# Editing a nanobody against a DUF306 domain-containing protein from Nonlabens

Target: MKTFVSIFLVGFLLISLNSCDETRQVLNTGSRVELNGSYNVTQLNGTTVNNNQTINFNGLGKTVSGNAGCNTYNASFTIETYQLTIGDVALTRKSCPDMKAENDFLAALDKVTSYQKTDGTLNLLDANNNIVIKAAAAN

Starting nanobody, numbered sequentially like the target: QVQLVETGGGLVQPGGSLRLSCTASGFTGKLNLTTWYRQAPGKQRELVAVINSSESYINYTDSVRGRFTISRDNTKNMVYLQMNSLKPEDTAVYYCNVPSSNSWGQGTQVTVSS

All structures here are predicted, and the binding outcomes are computed from them rather than measured.

## 1. Ser53→Phe, Ser56→Phe and Asn59→Phe

In the starting nanobody, which serves as the template, CDR2's Ser53 hydrogen-bonds to target Asp88, Ser56 grazes the same target loop, and Asn59 rests on target Met99. Would dropping this mutant mean missing a better binder?

No, predicted binding declines sharply, and no reliable pose emerges. Three bulky rings may crowd the interface, though their effects cannot be separated.

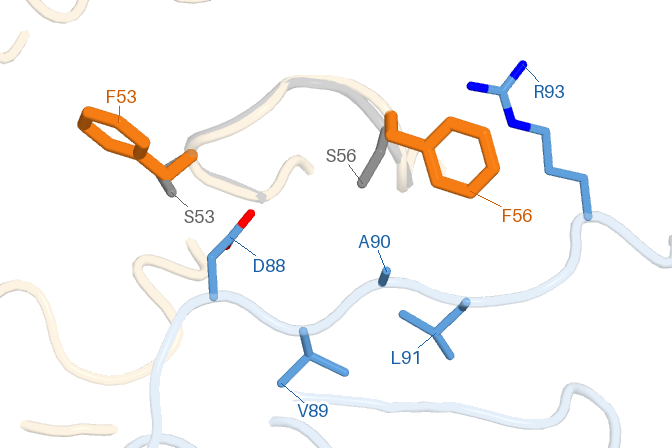
Ser53→Phe and Ser56→Phe, overlaid on the template's pose near target Asp88 and Arg93, with old side chains gray, new ones orange and target residues blue. Here and below, any dashes link polar atoms that lie close in one sampled model; some don't hold up in repeat predictions, and the text doesn't count them.

## 2. Asn32→His, Leu33→Ser and Ser53→Asn

In CDR1, Asn32 brushes target Ile86, Asp88 and Asp110, while Leu33 packs against target Leu106 and Asp110. Ser53 bonds to target Asp88. What is the verdict?

Unfavourable, with far weaker predicted binding and no trustworthy pose. Losing leucine's hydrophobic packing is one plausible cause among the three edits.

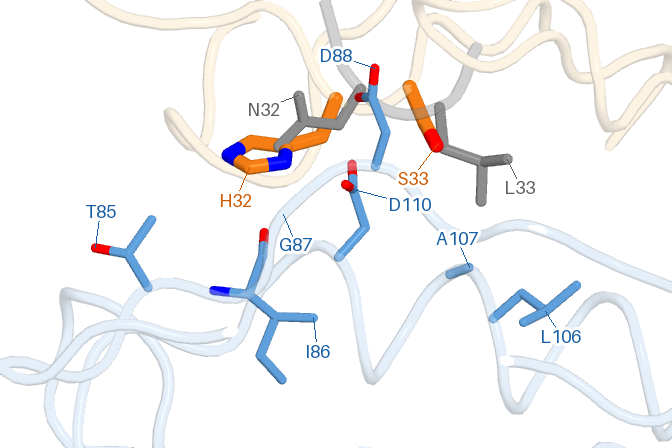
Asn32→His and Leu33→Ser beside target Ile86, Asp88, Leu106 and Asp110.

## 3. Asn52→Lys

CDR2's Asn52 hydrogen-bonds to target Asp88 and the backbone of target Val89. Does lysine make a better or a worse binder?

A worse one, by prediction. Lys52 forms a salt bridge with Asp88 and keeps the Val89 bond, but binder residues 33, 53 and 54 lose hydrogen bonds. The longer side chain probably disturbs more than its charge repays.

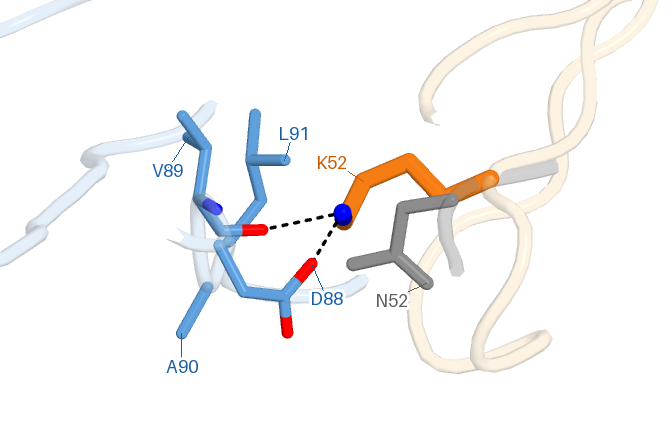
Asn52→Lys with target Asp88, Val89 and Leu91.

## 4. Lys30→Phe and Asn102→Ser

CDR1's Lys30 only skims target Asp88, and CDR3's Asn102 only skims target Lys111. Should we expect binding to stay intact or change?

Expect a large change for the worse, with no dependable pose. Such faint original contacts do not explain the loss.

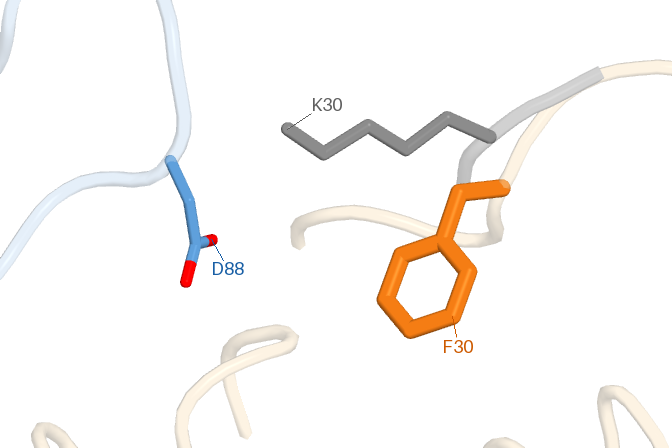
Lys30→Phe near target Asp88.

## 5. Lys30→Ser

Here Lys30, with its light touch on target Asp88, changes alone. Does the mutant bind more tightly than the template?

Yes, it is predicted to, and it becomes the template. Ser30 packs on target Ile86 and bonds through its backbone to target Asp110. The binder's Leu31 now reaches target Val89, Leu106 and Asp110, although some CDR2 hydrogen bonds disappear. A small residue seems to let CDR1 settle against the target.

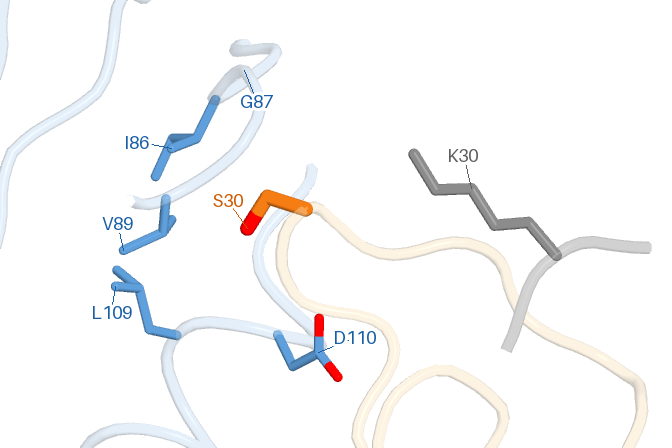
Lys30→Ser near target Ile86 and Asp110, with the old binder overlaid on the new pose.

## 6. Leu31→Arg and Thr35→Ser

In CDR1, Leu31 lies against target Val89, Leu106 and Asp110, while Thr35 grazes target Asn103. Could these edits weaken the interaction?

Yes, the prediction is weaker binding. Arg31 bonds to the backbones of target Ile86 and Asp110 but leaves the hydrophobic patch, and Ser30 loses its contacts. Ser35 still only grazes Asn103, so the rearrangement around arginine is the likelier cause.

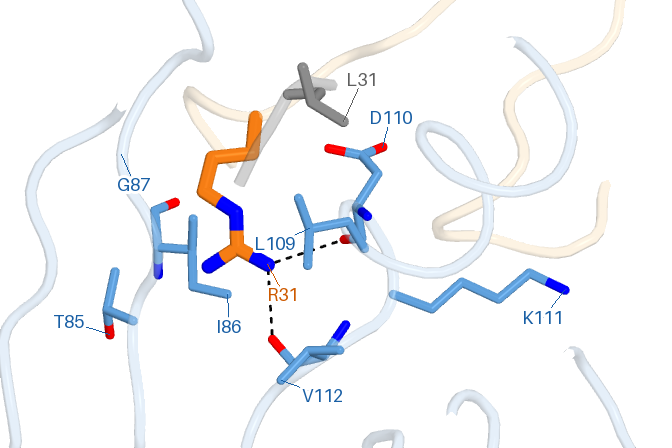
Leu31→Arg near target Ile86, Gly87 and Asp110, with the old binder overlaid on the new pose.

## 7. Asn32→Arg, Ser54→Gln and Ser100→Ala

Asn32's backbone bonds to target Asp110, CDR2's Ser54 has no lasting contact, and CDR3's Ser100 leans on Asp110. Would skipping this mutant mean missing a better binder?

Yes, predicted binding improves, and all three edits enter the template. Arg32 forms salt bridges with target Asp88 and Asp110 and bonds to the backbones of target Ile86 and Gly87. Gln54 and Ala100 make only faint contact, and Ser30 loses its hold. Arginine's broad, positive tip suits this acidic site and may drive the gain, though it is not tested alone.

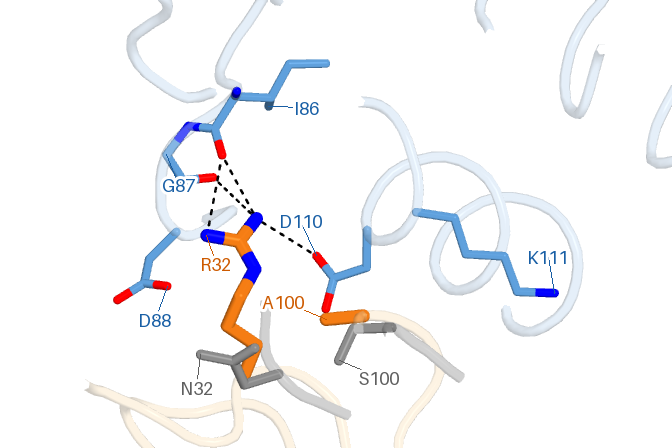
Asn32→Arg and Ser100→Ala with target Ile86, Gly87, Asp88 and Asp110.

## 8. Gly29→Phe and Ala100→Ser

CDR1's Gly29 makes no steady contact, and Ala100 just brushes target Asp110. How does this pair fare?

Unfavourably, with weaker computed binding. Ser100 packs on Asp110 and bonds to it through the backbone, but Leu33 loses its own bond there. Phe29 finds no partner. That exchange, or the loss of glycine's flexibility, could be responsible.

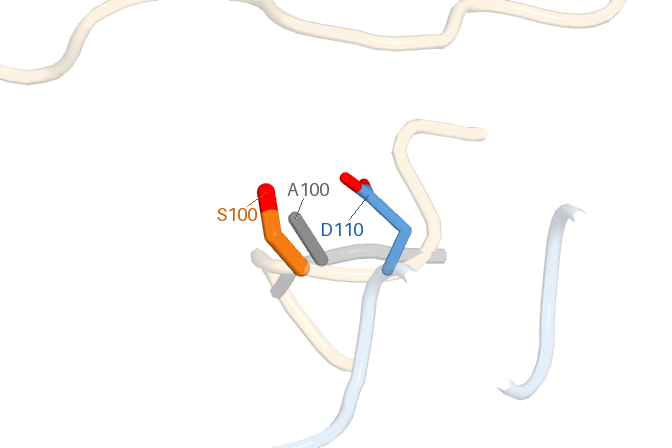
Ala100→Ser beside target Asp110.

## 9. Ser53→Ala and Ile58→Thr

Ser53 hydrogen-bonds to target Asp88, while Ile58, also in CDR2, has no consistent contact. Is the result a better or a worse binder?

A better one in the model, and it becomes the template. Ala53 packs against Asp88, and Thr58 grazes target Arg93. The hydroxyl at 53 appears dispensable, but these contacts do not explain the gain.

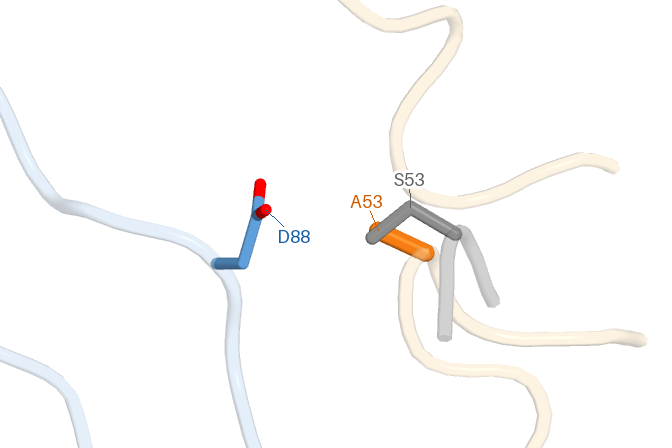
Ser53→Ala beside target Asp88.

## 10. Glu55→Gly and Asn102→Leu

CDR2's Glu55 has no steady contact, and the binder's Asn102 skims target Lys111. Should these edits leave binding intact or change it?

They are predicted to change it for the better, and both join the template. Leu102 packs on target Lys111 and Asp126, probably using the nonpolar parts of those residues. Gly55 makes no steady contact, but removing a negative charge near an acidic target loop may also help.

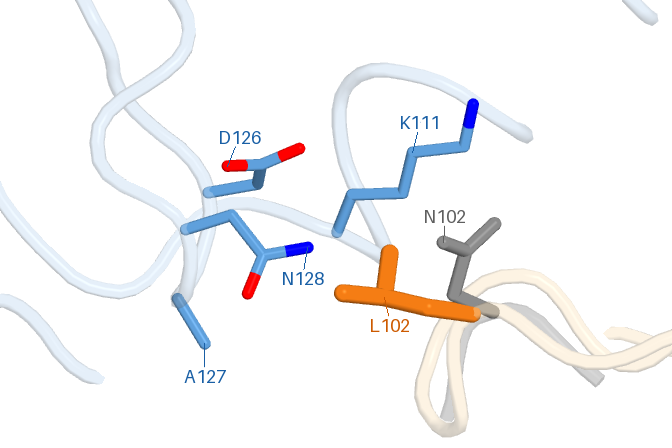
Asn102→Leu with target Lys111 and Asp126.

## 11. Arg32→Ser and Val50→Leu

Arg32 bridges target Asp88 and Asp110, and CDR2's Val50 packs on target Met99. Is this mutant a tighter binder than the template?

No, modelled binding is far weaker, and the pose is uncertain. Serine has neither the reach nor the charge to replace arginine, although crowding by Leu50 could contribute.

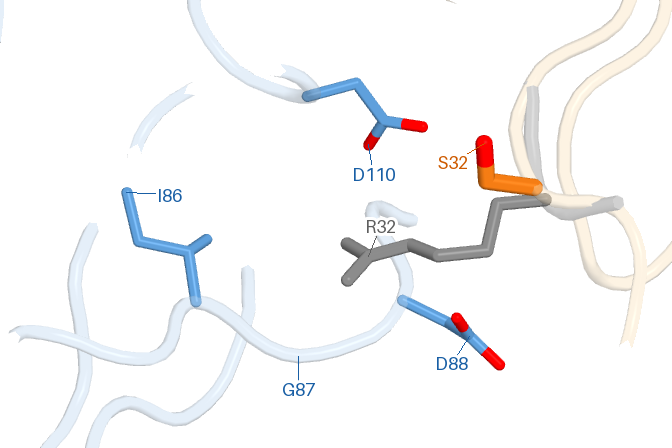
Arg32→Ser near target Asp88 and Asp110, overlaid on the template's pose.

## 12. Gln54→Ser and Leu102→Asp

Gln54 now packs on target Asp88 and bonds to its backbone, while Leu102 rests on target Lys111 and Asp126. Might the interaction weaken?

Yes, it is expected to. Ser54 hydrogen-bonds to Asp88, but Arg32 loses its salt bridge there. Asp102 hardly reaches Lys111 and forms no salt bridge, suggesting that packing serves this position better than negative charge. Either edit could account for the decline.

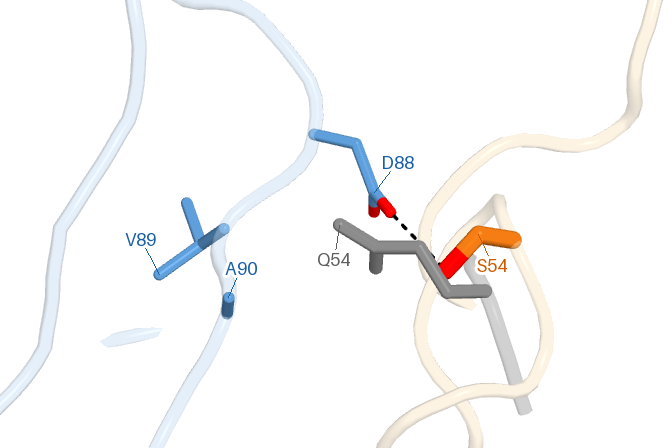
Gln54→Ser with target Asp88, Val89 and Ala90.

## 13. Arg32→Lys and Ser56→Asp

Arg32 holds target Asp88 and Asp110, and Ser56's backbone bonds to target Arg93. Would leaving this mutant out forfeit a better binder?

No, predicted binding is about the same, so the template stays. Lys32 keeps the Asp110 salt bridge and the bond to target Ile86, while giving up Gly87 and Asp88. Asp56 retains the backbone bond. A long, positive side chain at 32 may be enough.

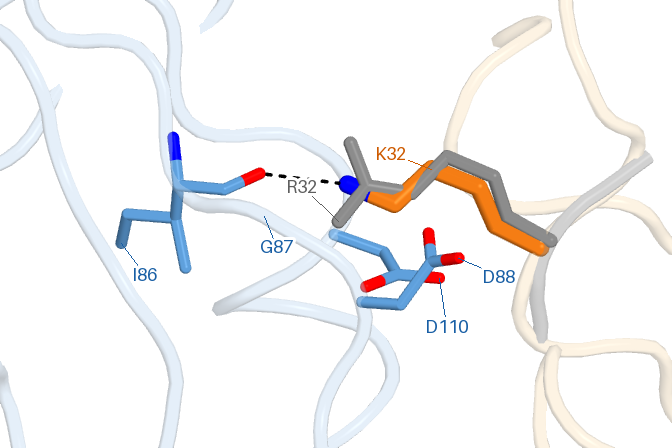
Arg32→Lys with target Ile86, Gly87, Asp88 and Asp110.

## 14. Arg32→Lys and Ala53→Lys

Arg32 and Ala53 both touch target Asp88, by a salt bridge and by packing respectively. What is the verdict on two lysines?

Strongly unfavourable in the prediction, with no reliable pose. Lys32 is tolerated in mutant 13, so suspicion falls on Lys53. Phenylalanine and asparagine at 53 also accompany large losses, which suggests little room there.

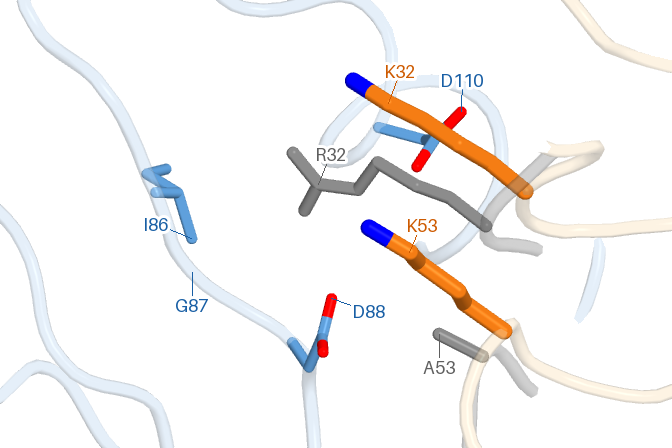
Arg32→Lys and Ala53→Lys near target Asp88 and Asp110.

## 15. Gln54→Val and Asn59→Tyr

Gln54 bonds to the backbone of target Asp88, and Asn59 lies on target Met99. Do these edits make the binder better or worse?

Much worse, as computed, and the pose cannot be trusted. Valine's side chain cannot hydrogen-bond, and a ring at 59 may be too bulky, as in mutant 1. Neither edit is isolated.

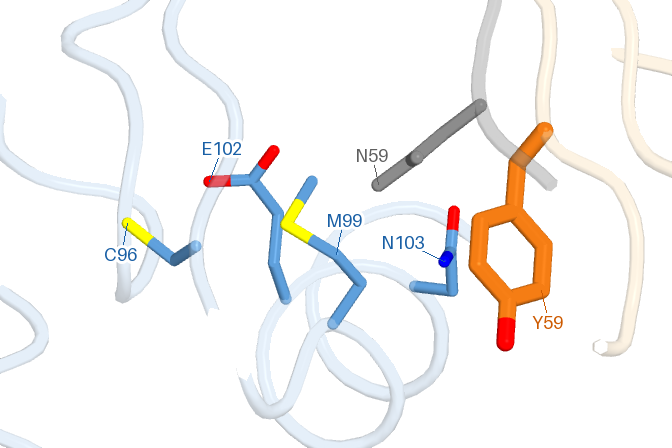
Asn59→Tyr near target Met99, Glu102 and Asn103.

## 16. Asn59→Ser and Pro99→Ala

Asn59 packs on target Met99, and CDR3's Pro99 sits against target Ala107 and Lys111. Should we expect binding to hold or change?

Expect it to change for the worse. Ser59 bonds to target Asn103, Ala99 shifts to target Asp110, and the binder's Asn97 and Val98 gain bonds to Lys111. However, Leu33 and Arg32 lose contacts. The smaller side chains probably sacrifice packing that the new bonds cannot replace.

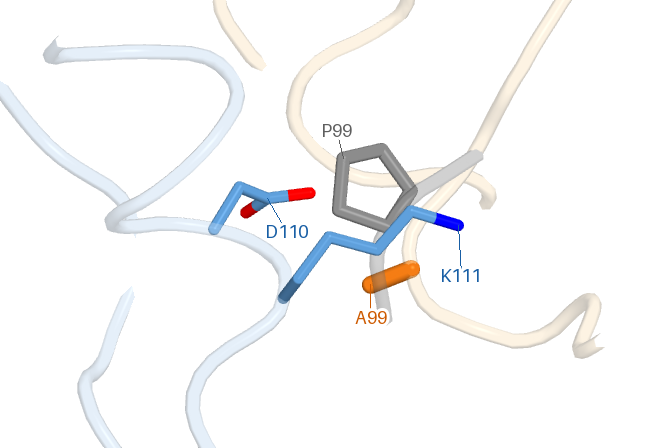
Pro99→Ala near target Asp110 and Lys111, with the old binder overlaid on the new pose.

## 17. Ser56→Arg and Tyr57→Phe

Ser56's backbone bonds to target Arg93. Its CDR2 neighbour Tyr57 packs on target Leu91 and Leu106 and hydrogen-bonds to target Glu102. Does this mutant bind more tightly?

No, predicted binding is far weaker, and the pose moves. Phe57 keeps the leucine packing but lacks the hydroxyl for Glu102, while Arg56 makes no steady contact. The missing bond and repulsion from Arg93 are both plausible causes.

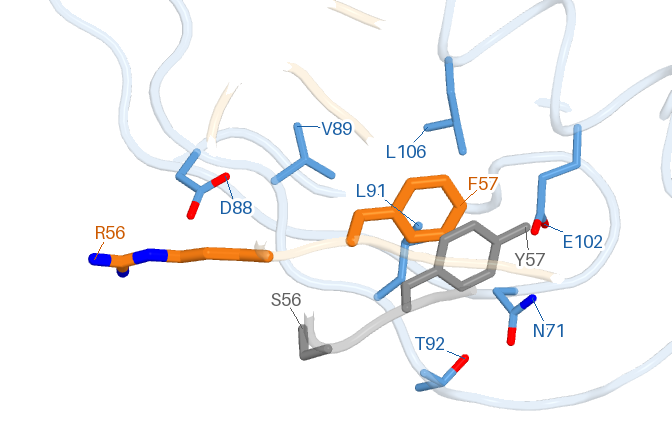
Ser56→Arg and Tyr57→Phe with target Leu91, Glu102 and Leu106.

## What this target wants from a binder

The best design is mutant 10, which has a confidently modelled interface and far better predicted binding than the start. It carries Lys30→Ser, Asn32→Arg, Ser53→Ala, Ser54→Gln, Glu55→Gly, Ile58→Thr, Ser100→Ala and Asn102→Leu.

Final nanobody: QVQLVETGGGLVQPGGSLRLSCTASGFTGSLRLTTWYRQAPGKQRELVAVINAQGSYTNYTDSVRGRFTISRDNTKNMVYLQMNSLKPEDTAVYYCNVPASLSWGQGTQVTVSS

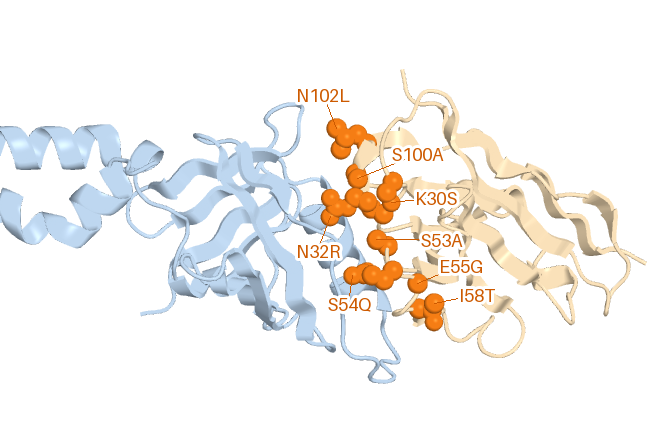
The whole final complex, with the target pale blue, the binder pale orange and side chains that differ from the start as orange spheres.

In CDR1, the predictions favor a small residue at 30, the only gain traced to a single edit. They also favor arginine or lysine at 32 to meet target Asp110, with arginine reaching Asp88 too, and leucine at 33 against target Leu106 and Ala107.

In CDR2, they favor Asn52, a small residue at 53 and Gln54 along the target's Asp88 loop, with Tyr57 offering both a ring for Leu91 and Leu106 and a hydroxyl for Glu102. In CDR3, Pro99 and Leu102 supply packing around target Lys111. The binder's Leu47, Val50 and Asn59 cover target Met99, and its Thr35 and Tyr37 bond to target Asn103, though framework positions 37 and 47 are untested.

The predictions argue against lysine at 52 and, less certainly because those edits come in groups, against bulk at 30, 53 or 59, arginine at 31 or 56, and aspartate at 102. Above all, they discourage gaining one salt bridge or hydrogen bond at the expense of the contacts around it.